# Fitting a minibinder to integration host factor

The binder covers one face of a helix in integration host factor from Actinomycetota, a surface that runs from a leucine-rich patch to a positively charged stretch. Every structure and verdict here comes from computation, with no affinity measured at the bench.

Target sequence: MEVAATADSNSIASSPLPQHLQALERANRVRLARAALKRSIASGEVSVTKVIAECPWQTETMTLSELLRAQPRWGRTRTRKLLASVGLSENKRLDTLTERQRMLLVSQLRPH

Starting binder, 63 residues: QDFSESESEDVMFALNMLRLLIEHPSKEFAEPLLKFLRTMKEEDDSEFAEDLIDLVEDILKNQ

The binder's first two helices form the interface. All changes are to the binder, and each mutant is built from and compared with the template, the best design so far.

## The face around target L24 and R31

How does D10->Y/P32->K/E43->D alter recognition of the target? Binder D10 forms a salt bridge with target R31, P32 meets target L24 and N28, and E43 rests on target A35.

Prediction: Recognition worsens greatly. No reliable binding pose emerges, so the cause is uncertain, but tyrosine cannot supply the charge that pairs with R31.

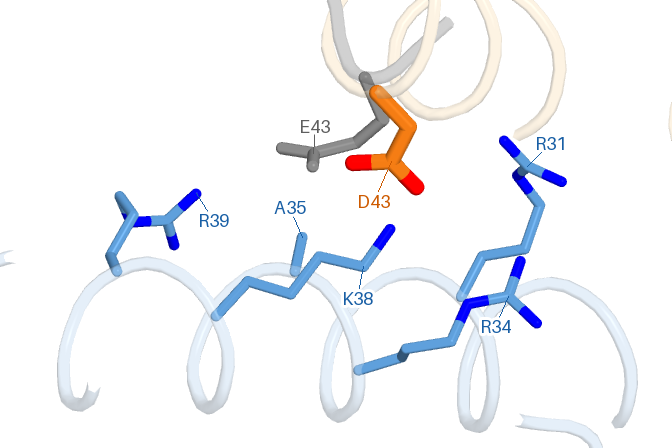
E43->D, overlaid on the template's pose, with the old side chain gray, the new one orange, and target residues including R31, A35 and K38 blue. Each close-up shows one of several predicted models, with close polar atoms joined by dashes; a bond that most other predictions lack is treated as absent in the text.

Is H24->L/F36->D/M40->W harmful or helpful to the complex? Binder H24, in a loop, touches target P16. On helix 2, F36 covers target L24, A27, N28 and R31, and M40 also meets R31.

Prediction: Harmful. The mutant cannot be placed with confidence. Putting a carboxylate where an aromatic ring lies against nonpolar atoms is one plausible cost.

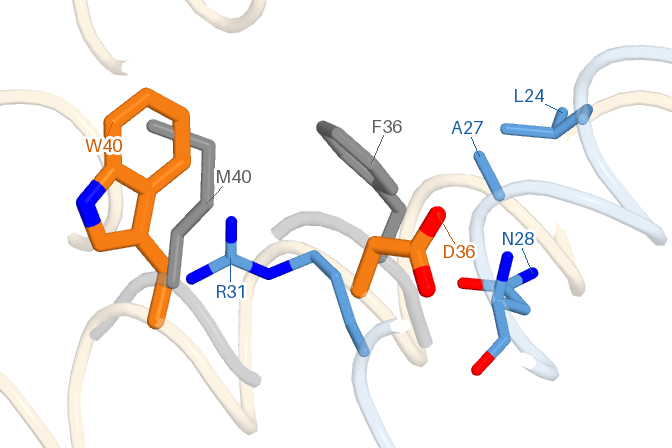
F36->D/M40->W in the template's pose, beside target L24, A27, N28 and R31.

Compared with the template, does L20->D/P32->S/E43->W improve binding? Binder L20 leans on target H20, P32 on target L24, and E43 on target A35.

Prediction: No, binding declines steeply. The new contacts are unresolved, though aspartate and serine may offer too little nonpolar surface.

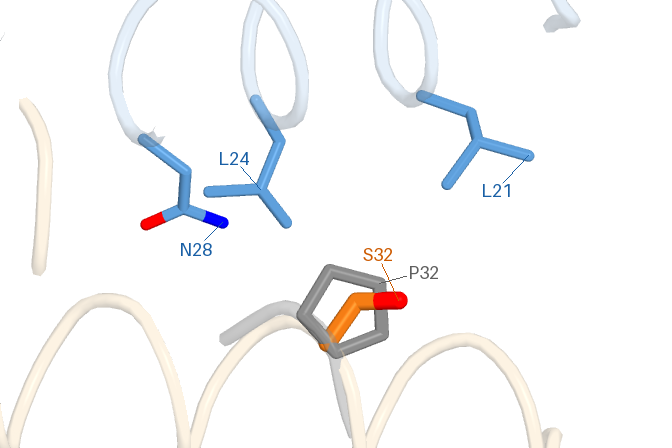
P32->S superimposed on the template's pose, near target L21, L24 and N28.

Could S6->D/L33->I/T39->F weaken the interaction? Binder S6 has no lasting partner, while L33 touches target L24 and T39 touches target R31.

Prediction: Yes, it likely weakens it. The pose is uncertain. Isoleucine's branching could disturb helix packing, or phenylalanine could crowd R31.

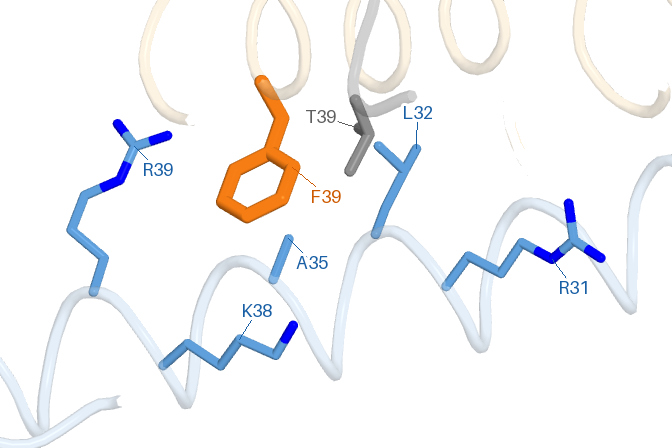
T39->F near target R31, L32 and A35.

How does L20->W/P32->W/F36->L affect recognition? Binder L20 contacts target H20, while P32 and F36 both lie against target L24 and make backbone hydrogen bonds with target N28.

Prediction: Recognition becomes much worse, with no dependable pose. Two tryptophans may be too bulky, and leucine may cover less of the target than the F36 ring.

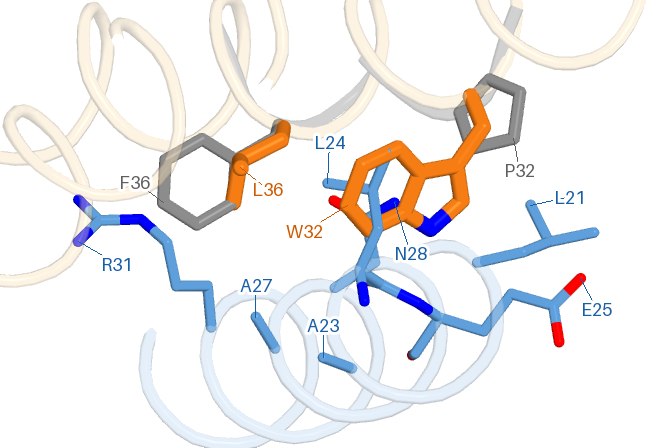
P32->W/F36->L overlaid on the template's pose, along target L21, L24, N28 and R31.

Does F29->W/F36->Q/E43->M help or harm the complex? Binder F29 nestles among target H20, L21 and L24, F36 spans target L24 to R31, and E43 meets target A35.

Prediction: It harms it severely. No clear binding arrangement appears. Enlarging one ring and replacing another with a polar amide could spoil the hydrophobic fit.

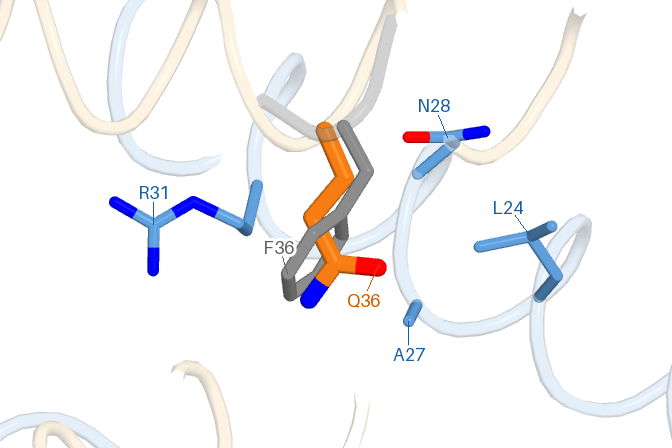
F36->Q in the template's pose, facing target L24, A27, N28 and R31.

## Target N28 and its neighbours

Does K35->M bind better than the template? Binder K35, on helix 2, lies along target N28 and L32.

Prediction: No, binding is on a par, and the change is not kept. Methionine touches the same two residues, suggesting that this contact depends on the side chain's nonpolar length more than its charge.

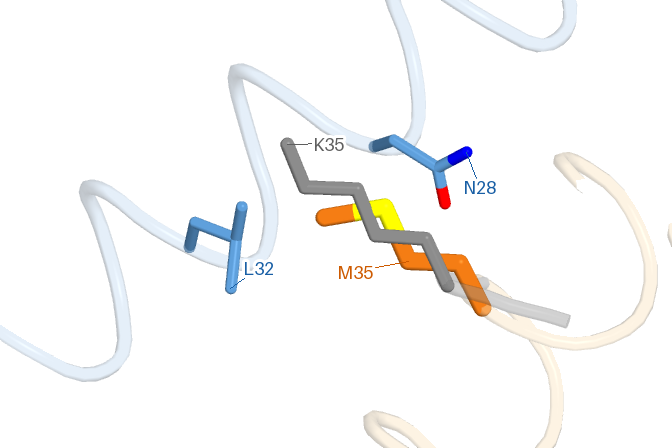
K35->M beside target N28 and L32.

Could D10->E/M12->I/K35->E weaken the interaction? Binder D10 pairs with target R31, M12 has no regular target contact, and K35 meets target N28 and L32.

Prediction: Unlikely; it should stay similar, so the template stands. E10 bridges to both target R31 and R34, I12 stays out of contact, and E35 keeps only N28. Small shifts follow elsewhere, with target L24 gaining binder M17 and losing binder F36. Gains and losses may cancel.

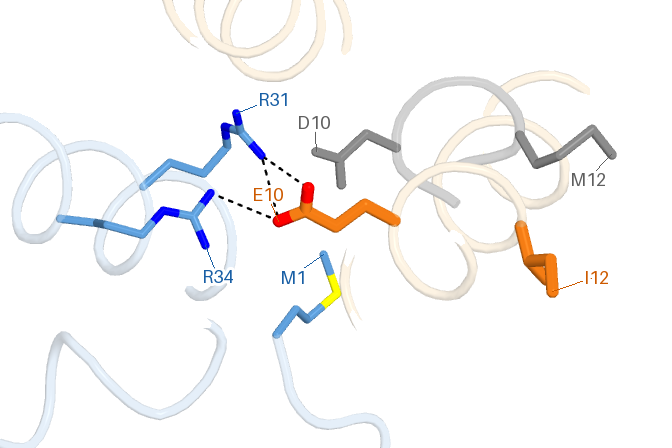
D10->E/M12->I with target M1, R31 and R34.

What does D10->Y/L33->Y/E43->D do to recognition? Binder D10, L33 and E43 contact target R31, L24 and A35, respectively.

Prediction: Recognition worsens sharply, leaving no trustworthy pose. Losing the D10 salt bridge is again a suspect, but both D10->Y mutants also carry E43->D, so blame cannot be assigned.

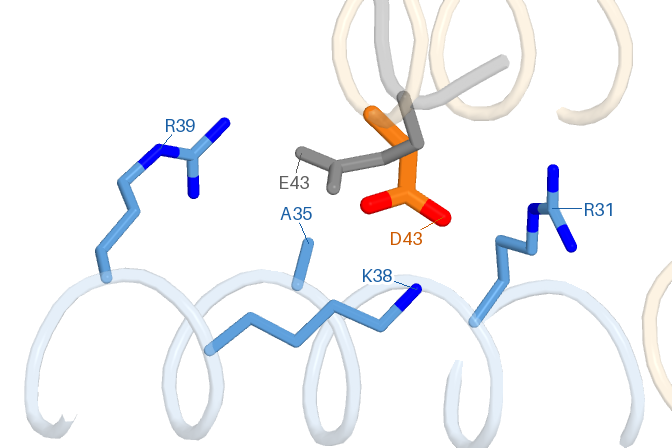
E43->D near target R31, A35, K38 and R39.

Is F29->D/K35->R/F36->L helpful or harmful? Binder F29 and F36 flank target L24, while K35 touches target N28 and L32.

Prediction: Very harmful. The binder's placement is unclear. Since position 35 tolerates other side chains, removing both aromatic rings seems the likelier cause.

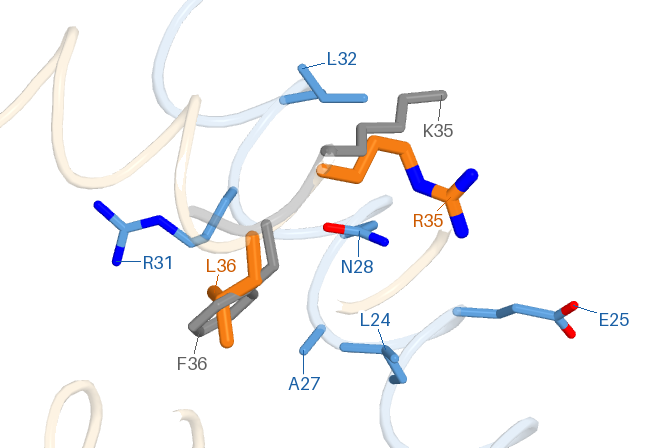
K35->R/F36->L laid onto the template's pose, near target L24, N28, R31 and L32.

Is binding improved over the template by M17->R/L33->F/F36->Y? Binder M17 rests on target H20, L33 on target L24, and F36 on the patch around target A27.

Prediction: No, binding falls markedly. There is no reliable pose to inspect, but added charge, bulk and a hydroxyl group could each upset a snug, largely nonpolar contact.

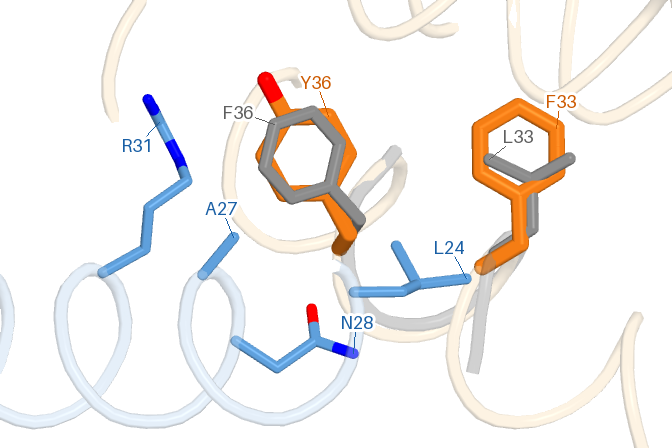
L33->F/F36->Y in the template's pose, against target L24, A27, N28 and R31.

## The binder's first helix and the interface rim

Could S6->R weaken the interaction? Binder S6 sits early in helix 1 and makes no consistent contact with the target.

Prediction: Unlikely; it should strengthen it, and this mutant becomes the template. R6 forms a salt bridge with target E66 and lies against target R34 and T61. Binder E43 leaves target A35 to pair with R34 and K38, while binder H24 loses target P16. Arginine's reach appears to extend the interface enough to outweigh the like charges of nearby target R31, R34 and K38.

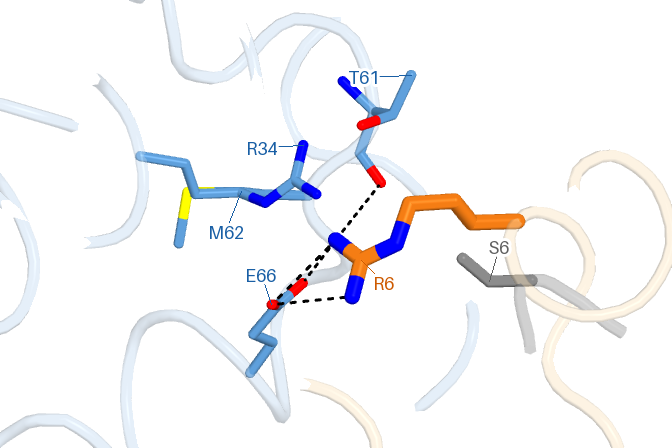
S6->R among target R34, T61, M62 and E66.

How does K35->I alter recognition? In this template, binder K35 touches only target N28.

Prediction: Recognition is essentially unchanged, and lysine stays. I35 keeps the N28 contact, and binder P32 picks up target L21. Again, the charge at position 35 seems dispensable.

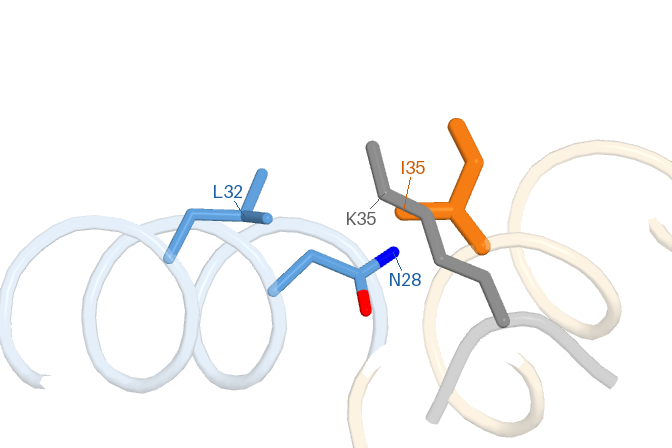
K35->I beside target N28 and L32.

Is R6->Q/P25->N/L33->V harmful or helpful? Binder R6 engages target R34, T61 and E66, loop residue P25 has no steady partner, and L33 meets target L24.

Prediction: Strongly harmful, with no well-defined pose. Glutamine cannot keep the E66 salt bridge, though a looser loop or the smaller valine may also contribute.

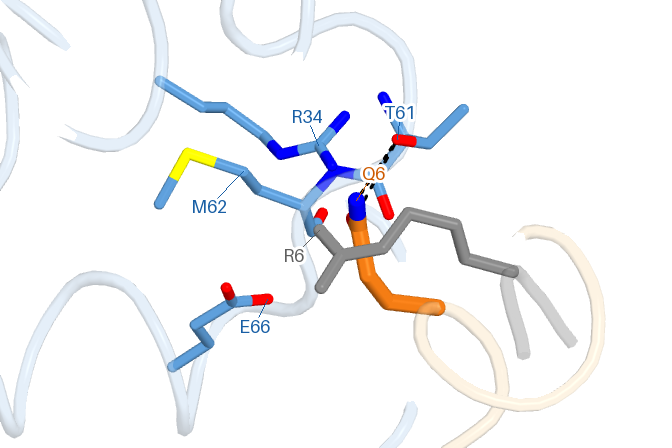
R6->Q near target R34, T61, M62 and E66.

Compared with the template, does R6->Q/M17->N/K35->I improve binding? Binder R6 pairs with target E66, M17 touches target H20, and K35 touches target N28.

Prediction: No, binding declines. Q6 holds no lasting contact, N17 only grazes target H20 and L24, and binder M40 loses target R31. I35 meets target N28 and L32. As K35->I alone is neutral, the loss probably comes from position 6, position 17 or both.

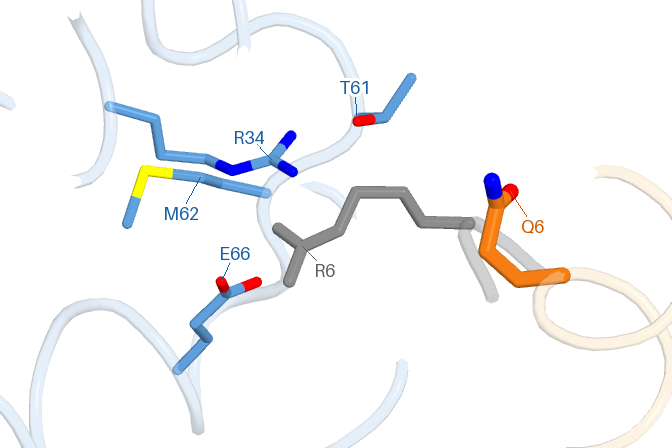
R6->Q with target R34, T61, M62 and E66.

## Along the target helix and out to the periphery

Could L20->F/P32->Q/K35->I weaken the interaction? Binder L20 touches target H20, P32 meets target L24 and makes a backbone hydrogen bond with N28, and K35 also contacts target N28.

Prediction: Unlikely; it should strengthen it, and all three changes enter the template. F20 spreads across target P16, L17 and H20. Q32 lies along target L21, L24 and E25, keeps the backbone bond and adds another hydrogen bond to N28. I35 touches target N28 and L32. Binder R6 and T39 gain hydrogen bonds to target T61 and R31, respectively, although binder M40 loses R31. Broader packing and extra hydrogen bonds plausibly explain the gain, and removing proline may steady helix 2, but the contributions of F20 and Q32 cannot be separated.

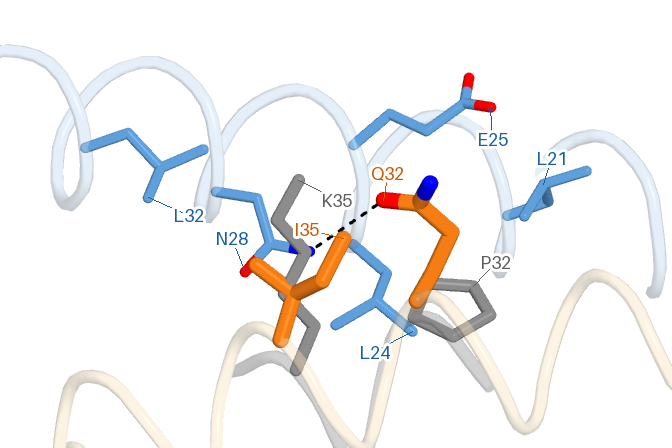
P32->Q/K35->I along target L21, L24, E25, N28 and L32.

How does S4->T/E7->Q/D51->K alter recognition? Binder S4 is in a loop, E7 in helix 1 and D51 in helix 3, none in regular contact with the target.

Prediction: Recognition improves, and the changes are kept. T4 just brushes target T63, while Q7 and K51 have no steady partners, so the contacts do not explain the gain.

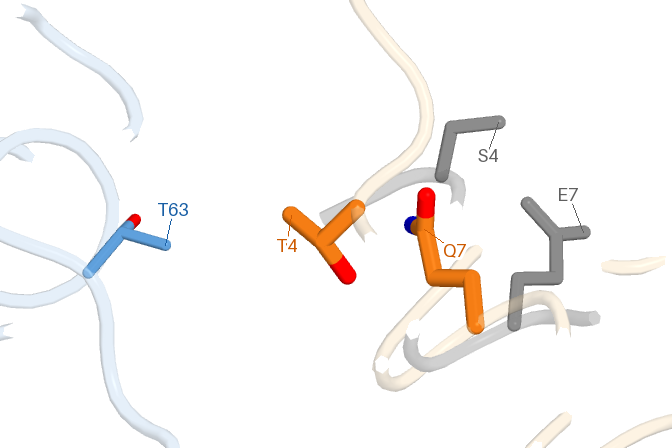
S4->T/E7->Q with target T63.

## The whole interface

The best design carries S4->T/S6->R/E7->Q/L20->F/P32->Q/K35->I/D51->K. Its interface is modelled with confidence, and its predicted binding is far better than the starting binder's.

Final sequence: QDFTERQSEDVMFALNMLRFLIEHPSKEFAEQLLIFLRTMKEEDDSEFAEKLIDLVEDILKNQ

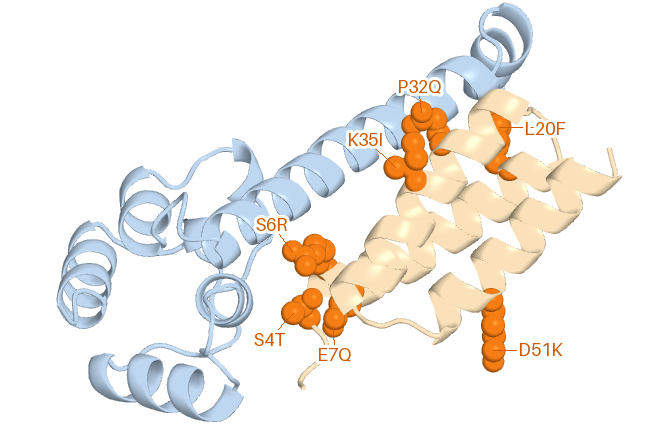
The final complex, with the target pale blue, the binder pale orange and side chains that differ from the start as orange spheres.

The predictions favor an aromatic center, with binder F13, F29 and F36 around target L24, and M17 and F20 against target H20. F13 is never varied, so its role is inferred from contacts alone. Glutamine suits binder position 32, where it both packs and hydrogen bonds to target N28, while position 35 accepts charged or nonpolar side chains.

At the charged end, they favor arginine at binder position 6, reaching target E66, and acidic residues at 10 and 43, facing target R31, R34 and K38. Binder T39 adds a hydrogen bond to R31.

They argue against giving up those charges, making position 17 polar, or replacing F29, L33 or F36, even with similar residues. These warnings come from mutants with several changes, so they point to likely sensitive positions without proving any single substitution responsible.